# Changing a minibinder against a tail fiber assembly protein

The starting design was a minibinder of 65 residues, built from strands, loops and helical structure. Its target was a tail fiber assembly protein from Enterobacterales, and modelling could not say with confidence how the two sat together.

Target sequence: MAYGPRLQDKHMKLINLKRYTPDEPTHGEDVQYFVDETGQDWFQSLPEFKKKYALLIDNDTGVIRGIDADASRFYPVGRSVVDIDTIPTGCDAAGGWMYSKGKIVVYAAKAQEEASRTKKRLMQAADARIAVLSDAQLLDMATEEELQELEKWRRYRVLLARIDTTTSNITWPEVP

Starting binder sequence: MIELVFGPGRVERVRDSQVEEAARIPEDDLPPGMAFYQLKVTDEPWPLIVALTEADAARVEALLR

Predicted structure:
Amino acid sequence: MAYGPRLQDKHMKLINLKRYTPDEPTHGEDVQYFVDETGQDWFQSLPEFKKKYALLIDNDTGVIRGIDADASRFYPVGRSVVDIDTIPTGCDAAGGWMYSKGKIVVYAAKAQEEASRTKKRLMQAADARIAVLSDAQLLDMATEEELQELEKWRRYRVLLARIDTTTSNITWPEVP
Amino acid sequence: MIELVFGPGRVERVRDSQVEEAARIPEDDLPPGMAFYQLKVTDEPWPLIVALTEADAARVEALLR
């Protein structure tokens, strides 16, 4: 037989489930089928989920996106599914928790990812407004109010650029 | 009634009043006319990750405005 993984208390793991068309569609042709990276069919694997809870997790990070006692209640496309017997107090599927090596741990990078997305969005908005106001200034078409606004947006963008999204307790500059 | 598509062959129906919160999840590997949502549904211990038809998605979003 092919070399198998090291024995771990009969846990179930399906990796990166994708839609496919099986050779023999046991649940009919009007049903979507999924297969994981190792060739395990979703429907055939469902009875093998023996632990108390199933977790829908992101492929790359293991961040938990779904929790259910019944794995068949997942729409698993583009994700992985594992089972587990215990869920830590306070654990949810809101992105602050991850599955790693048979355990659920806190996803420490959630706040940093959210801050990075916020900085990107705010920088894009500032860039867009500054571009218009800068054109008006260069063309000698800017009103006094527009020149004042341009100074405020440029100061704001400098402060934004200096934000370190990897730290805690970020103080965001006030939007002009 | 809203049709919650958990997966092929697994569909459940809920009343409109049972959907308490909804957030669309970006996903590009769904059949045409379907969208992913995270739904908070009455008496469910965790939010559900389900596919909705575009009609039901529009209905859910209209209900929660």
């Amino acid at each position: 037989m092919a070399y198998g993984p090291r024995l771990q208390d009969k846990h179930m793991k399906l990796i990166n489930l994708k839609r496919y068309t099986p050779d023999e569609p046991t649940h009919g042709e009007d049903v979507q089928y999924f297969v994981d990276e190792t060739g395990q069919d979703w429907f055939q694997s469902l009875p093998e989920f023996k632990k108390k809870y199933a977790l829908l997790i992101d492929n790359d990070t293991g961040v938990i996106r779904g929790i259910d006692a019944d794995a068949s209640r997942f729409y698993p496309v583009g994700r992985s599914v594992v089972d587990i017997d215990t869920i830590p107090t306070g654990c949810d599927a809101a992105g602050g928790w991850m599955y790693s090596k048979g355990k659920i741990v806190v996803y420490a990078a959630k706040a940093q990812e959210e801050a990075s997305r916020t900085k990107k969005r705010l920088m894009q908005a500032a860039d867009a407004r500054i571009a218009v106001l800068s054109d008006a200034q260069l063309l000698d078409m800017a009103t006094e109010e527009e020149l004042q606004e341009l100074e405020k947006w440029r100061r704001y963008r400098v402060l934004l650029a200096r934000i370190d999204t990897t730290t805690s307790n970020i103080t965001w500059p006030e939007v002009p | 009634m809203i049709e919650l598509v958990f997966g092929p062959g697994r569909v459940e129906r809920v009343r409109d009043s049972q959907v308490e919160e909804a957030a669309r999840i970006p996903e590009d590997d769904l059949p045409p006319g379907m969208a992913f949502y995270q739904l908070k549904v009455t008496d469910e211990p965790w939010p559900l990750i389900v596919a909705l038809t575009e009609a039901d998605a529009a209905r859910v979003e209209a209900l929660l405005r």

Every structure and every verdict on binding below came from computation, and none was measured. Each candidate was made by changing the running best, the most favorably judged binder up to that point.

## 1. Positions 7 and 12

With tyrosine in place of Gly7 and aspartate in place of Glu12, the predicted verdict for binding was impairment. The first change put a large ring into a binder loop, and the second shortened an acidic side chain on strand 2. Neither design had a reliable placement, so contacts could not explain the result. The starting design was kept.

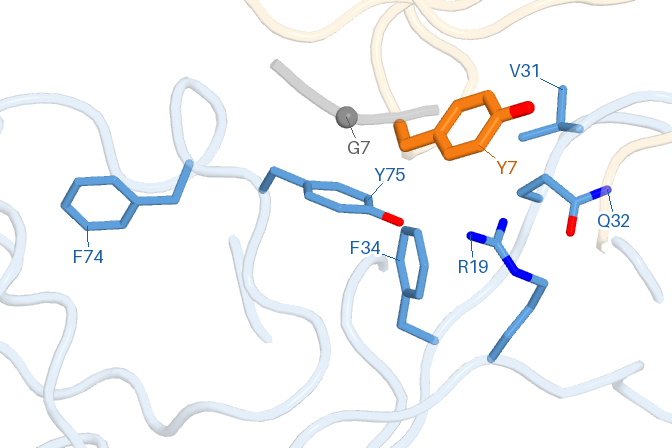
Tyrosine (orange) in place of binder Gly7 (gray), with target residues including Phe34, Phe74 and Tyr75 in blue. Throughout, dashed lines are the polar contacts of just the one model drawn; only those that persist from model to model count as bonds in the text.

## 2. Position 51

Glycine in place of Ala51 was predicted to leave complex formation essentially unaffected. The change removed a methyl group from strand 5, and the glycine made no consistent contact with the target. The starting design remained the running best.

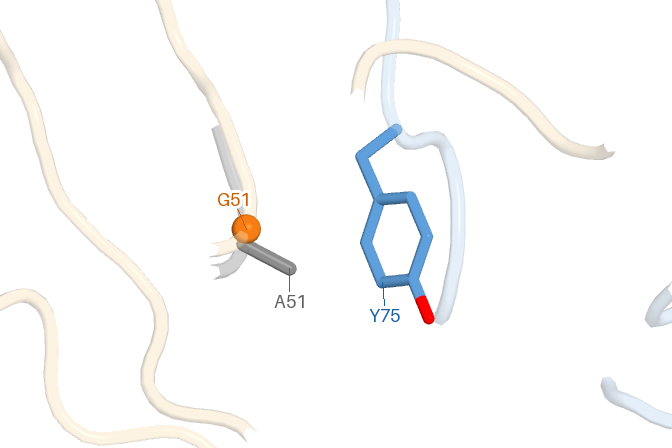
Glycine in place of binder Ala51, shown with target Tyr75.

## 3. Positions 6 and 48

The candidate with methionine in place of Phe6 and isoleucine in place of Leu48 was compared with the running best, and its predicted binding was judged better. The binder now took up a definite position. Its loop residue Met6 lay against target Arg73 and formed a hydrogen bond, backbone to backbone, with target Tyr75. Ile48, on binder strand 5, only grazed that arginine.

A flexible methionine may fit along an arginine more easily than a rigid ring does, but neither change was tested alone. Both were carried forward.

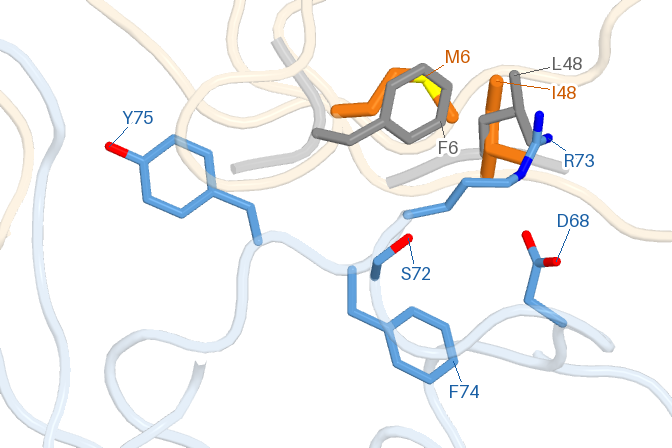
Methionine in place of binder Phe6 and isoleucine in place of Leu48, with target Ser72, Arg73 and Tyr75.

## 4. Position 30

Phenylalanine in place of Leu30 left predicted affinity greatly diminished versus the running best. The leucine had rested against target Tyr75 from a binder loop, whereas the candidate could not be placed reliably. Aromatic rings often pair well, but this site may have lacked room for the larger side chain. The change was discarded.

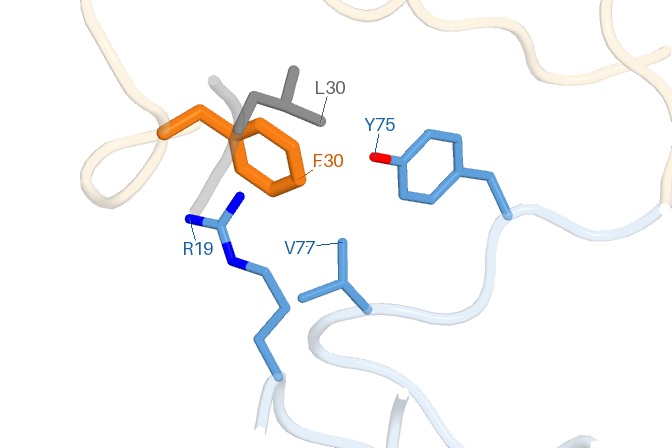
Phenylalanine in place of binder Leu30, laid onto the earlier pose, with target Arg19, Tyr75 and Val77.

## 5. Position 12

The computed affinity conferred by aspartate in place of Glu12 trailed that of the running best. The glutamate had formed a salt bridge from strand 2 to target Arg73, and with aspartate the binder's position became uncertain. Aspartate keeps the charge but is one methylene shorter, which suggested that reach mattered. Glu12 stayed.

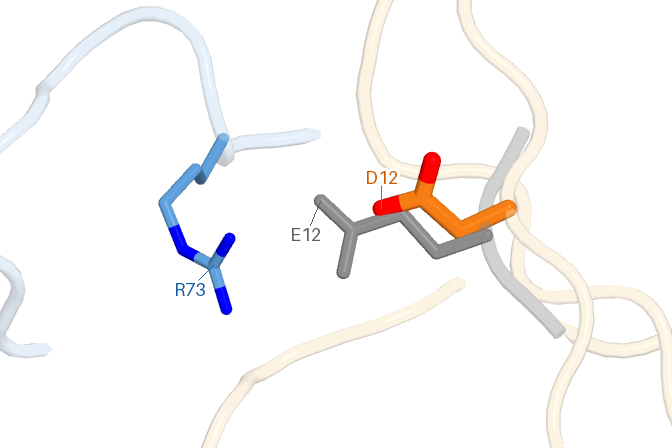
Aspartate in place of binder Glu12, shown with target Arg73.

## 6. Position 30

With proline in place of Leu30, the binder was predicted to outperform the running best by a wide margin. Leucine had leaned on target Tyr75, while proline merely brushed target Arg19, but the surrounding interface rearranged. Binder Pro8 and Pro31 came to lie against target Tyr75, and binder Glu27 gained a salt bridge to target Arg79. In exchange, binder Glu27, Pro31 and Ala51 lost their packing with target Val77, Gln32 and Tyr75, respectively.

Proline restricts the backbone, so it may have helped by shaping the loop and positioning its neighbors. This candidate became the running best.

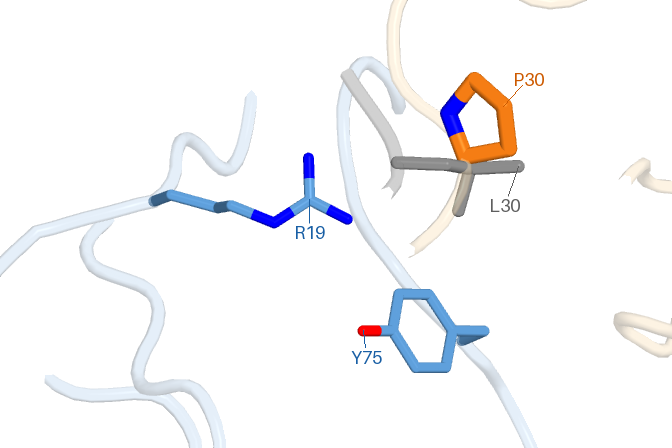
Proline in place of binder Leu30, with target Arg19 and Tyr75.

## 7. Positions 7, 8 and 12

When methionine in place of Gly7, valine in place of Pro8 and glutamine in place of Glu12 were introduced, the predicted verdict was severe impairment. Binder Gly7 had skimmed target Ser72 through Tyr75, and binder Pro8 had nestled among target Phe34, Trp42, Phe43, Tyr75 and Pro76. The candidate found no dependable placement and was dropped. Crowding in the loop or loss of the charge pairing binder Glu12 with target Arg73 could each have contributed.

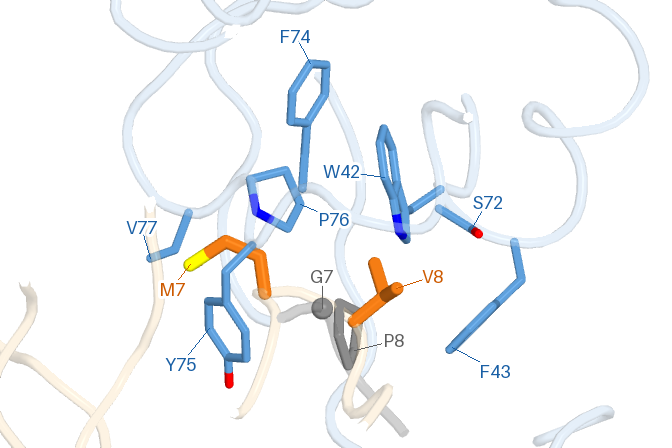
Valine in place of binder Pro8 and methionine in place of Gly7, laid onto the earlier pose, with target Trp42, Phe43 and Tyr75.

## 8. Positions 8, 10 and 47

Lysine in place of Pro8, lysine in place of Arg10 and valine in place of Pro47 were together predicted to disfavor complex formation strongly. Among these binder loop residues, Pro8 had occupied the target's aromatic patch, Arg10 had formed a salt bridge with target Asp70, and Pro47 had lightly touched target Ala93. No convincing complex remained. A charge in the aromatic patch was plausibly costly, though its effect was not isolated. None of the changes was kept.

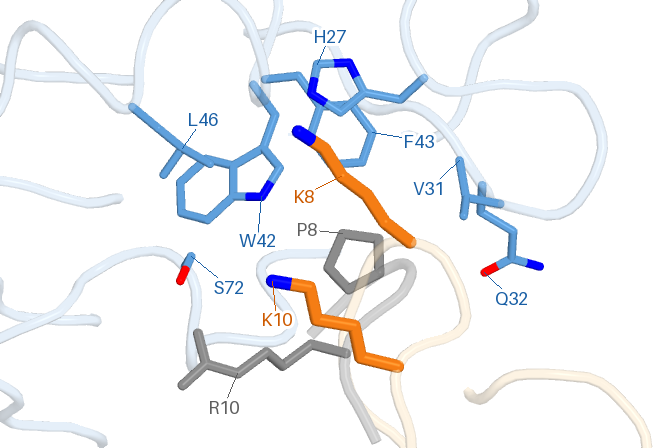
Lysines in place of binder Pro8 and Arg10, laid onto the earlier pose, with target Trp42, Phe43 and Ser72.

## 9. Position 27

The candidate with glutamine in place of Glu27 was set against the running best, and its modelled binding was judged far worse. The loop glutamate had made a salt bridge with target Arg79, and without it the binder had no settled position. Glutamine is similar in size but neutral, so the lost charge was the likely cause. Glu27 was retained.

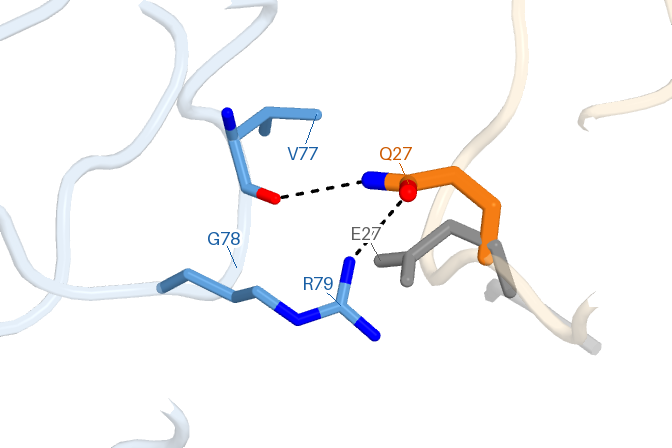
Glutamine in place of binder Glu27, with target Val77, Gly78 and Arg79.

## 10. Positions 29, 38 and 44

With alanine in place of Asp29, serine in place of Gln38 and aspartate in place of Glu44, expected affinity was sharply diminished. Binder Asp29 had held target Arg19 through a salt bridge and a backbone hydrogen bond. Gln38, on binder strand 4, had hydrogen bonded to the target backbone at Arg65 and Ala93, and binder loop residue Glu44 had paired with target Arg73.

Each change shortened a side chain, perhaps putting partners out of reach, although the uncertain complex could not show which mattered. The running best stood.

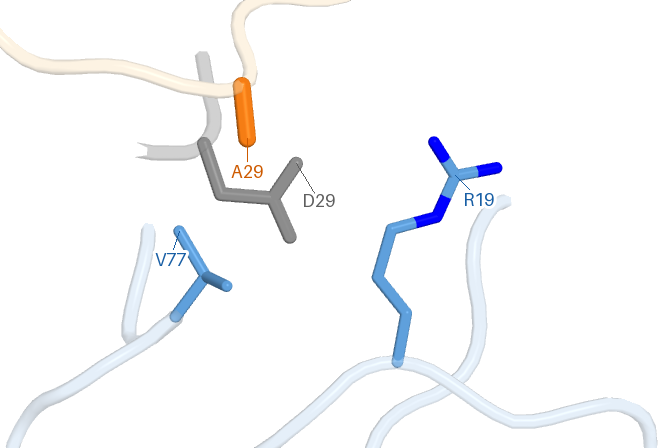
Alanine in place of binder Asp29, with target Arg19 and Val77.

## 11. Position 10

The predicted affinity conferred by lysine in place of Arg10 fell short of that of the running best. Like the arginine, this loop lysine formed a salt bridge with target Asp70, hydrogen bonded to target Ser72 and lay against target Arg73. Such similar contacts did not explain the decline. Arg10 was kept.

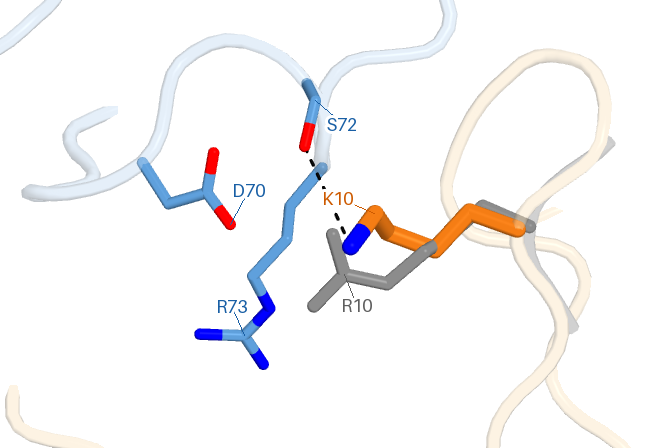
Lysine in place of binder Arg10, with target Asp70, Ser72 and Arg73.

## 12. Positions 12, 29 and 44

With aspartate in place of Glu12, tyrosine in place of Asp29 and glutamine in place of Glu44, the binder was computed to underperform the running best badly. Both glutamates had formed salt bridges with target Arg73, and binder Asp29 one with target Arg19. The candidate lacked a trustworthy placement and was set aside. Aspartate at position 12 had already been unfavorable alone, and removing two negative charges may have deepened the loss.

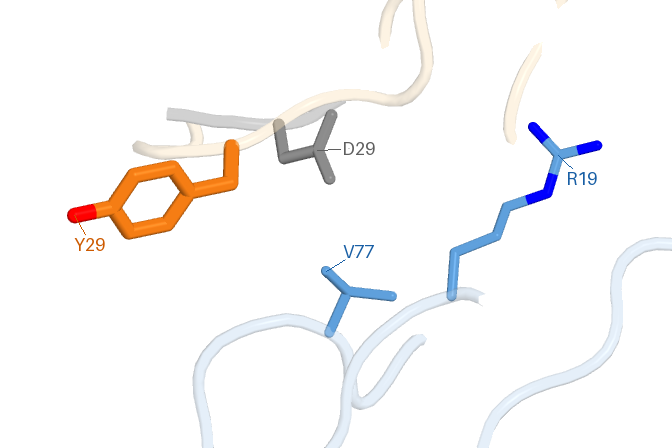
Tyrosine in place of binder Asp29, with target Arg19 and Val77.

## 13. Position 46

When phenylalanine was introduced in place of Trp46, the computed verdict for binding was a large impairment. The loop tryptophan had pressed against target Tyr53 and Ile67 and hydrogen bonded to the backbone of target Cys91. Phenylalanine offers less surface and no ring nitrogen to donate a hydrogen bond, which may be why no clear binding position survived. Trp46 stayed.

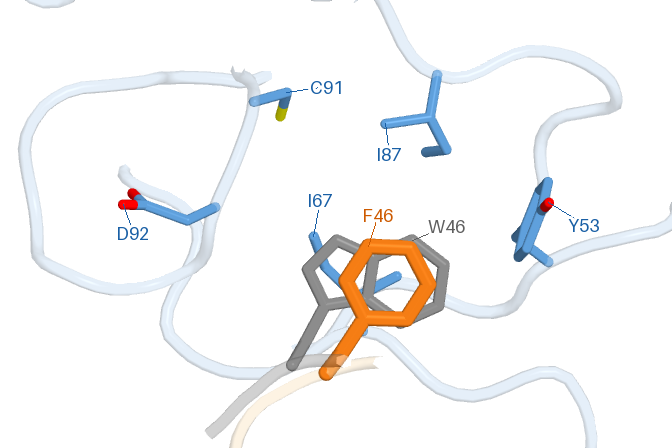
Phenylalanine in place of binder Trp46, with target Tyr53, Ile67 and Cys91.

## 14. Positions 7, 30 and 49

Isoleucine in place of Gly7, leucine in place of Pro30 and valine in place of Ile49 were predicted to disfavor complex formation heavily. The changes added bulk beside target Ser72 through Tyr75, reversed the favorable proline substitution, and trimmed a strand 5 side chain that had rested on target Arg65. Any of these could have left the complex as poorly defined as it was. None was carried forward.

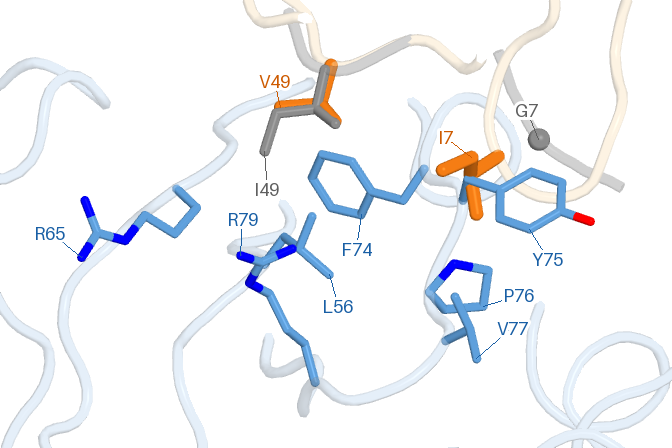
Isoleucine in place of binder Gly7 and valine in place of Ile49, laid onto the earlier pose, with target Leu56, Arg65 and Tyr75.

## 15. Position 51

The candidate with leucine in place of Ala51 was weighed against the running best, and its predicted binding was judged better. Alanine had made no lasting target contact, whereas leucine reached from strand 5 to target Tyr75, probably burying more nonpolar surface. The salt bridge to target Arg79 passed from binder Glu27 to Asp28. Binder Val5 lost contact with target Tyr75, and binder Gln38 lost its hydrogen bond to target Arg65. Leu51 joined the running best.

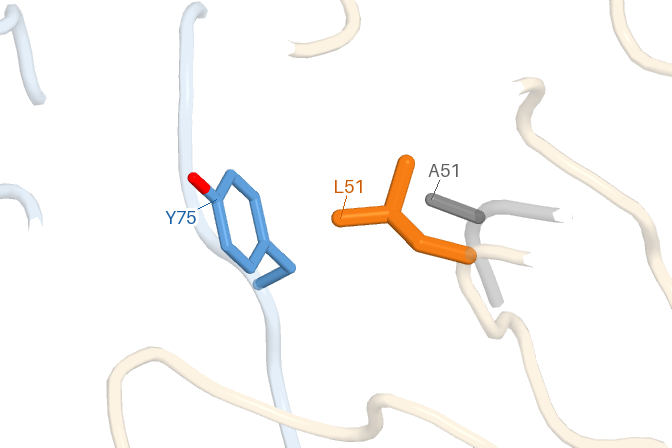
Leucine in place of binder Ala51, shown with target Tyr75.

## 16. Positions 8, 36 and 60

With histidine in place of Pro8, methionine in place of Phe36 and isoleucine in place of Val60, predicted affinity improved over the running best. Where proline had sat in the aromatic patch, histidine lay against target Ser72 and Arg73, its backbone hydrogen bonded to that of the serine. The backbone of binder Gly7 gained hydrogen bonds to target Trp42, Ser72 and Phe74. Binder Arg10 lost its bonds to target Asp70 and Ser72 but also left the like charge of target Arg73.

On binder strand 4, Met36 kept the contact with target Tyr75 but not that with Val77, while Ile60, in the binder's helix, made no persistent contact. The new backbone pairing may have driven the gain, but no change could be credited alone. All three were kept.

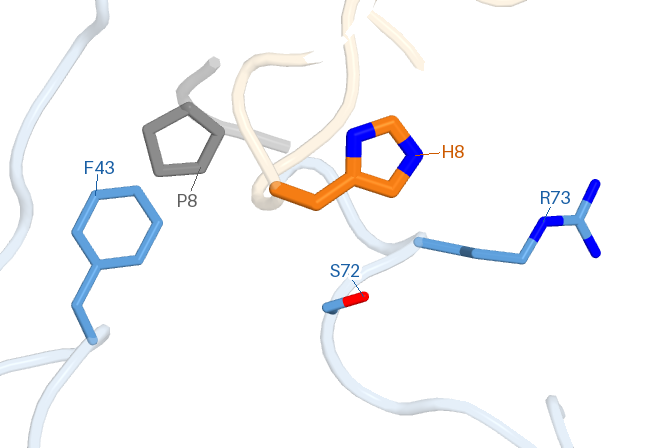
Histidine in place of binder Pro8, with the earlier binder laid onto the new pose and target Phe43, Ser72 and Arg73 drawn.

## The resulting design

Candidate 16 was the best overall. It differed from the start at Met6, His8, Pro30, Met36, Ile48, Leu51 and Ile60, its predicted binding was far better, and its interface was modelled with confidence.

Final binder sequence: MIELVMGHGRVERVRDSQVEEAARIPEDDPPPGMAMYQLKVTDEPWPIIVLLTEADAARIEALLR

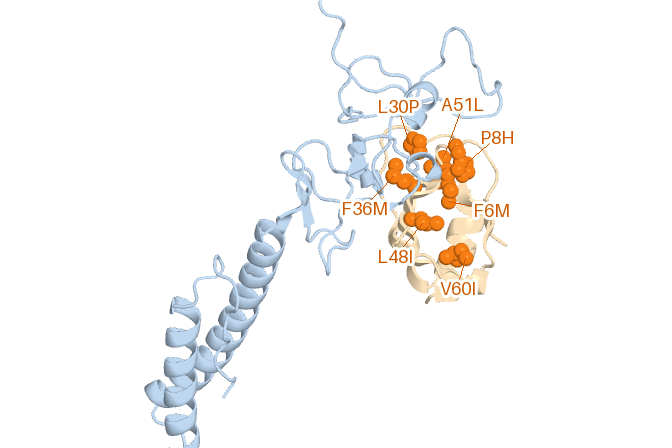
The whole final complex, with the target pale blue, the binder pale orange and side chains that differ from the start as orange spheres.

## What the predictions favored

The predictions favored acidic side chains facing the target's arginines. In the final model, binder Glu12 and Glu44 paired with target Arg73, and binder Glu27 with target Arg19, which also met the backbone of binder Asp29. Single changes suggested that length mattered at position 12 and charge at position 27.

They also favored substantial nonpolar side chains. Binder Met36 and Leu51 covered target Tyr75, binder Met6 lay along target Arg73, and binder Trp46 met target Tyr53 and Ile67. Binder Ile49 rested on target Leu56 and Arg65 while pairing its backbone with that of target Tyr75. Loop shape appeared to matter too, with proline preferred at binder position 30 and binder Gly7 and His8 hydrogen bonding to the target backbone.

The predictions argued against shortening binder Glu12, neutralizing Glu27, or using phenylalanine at position 30 or 46 or lysine at position 10, conservative as those changes looked. Larger residues at binder position 7 also appeared only in poorer candidates, though always alongside other changes, so glycine remained the safer choice there.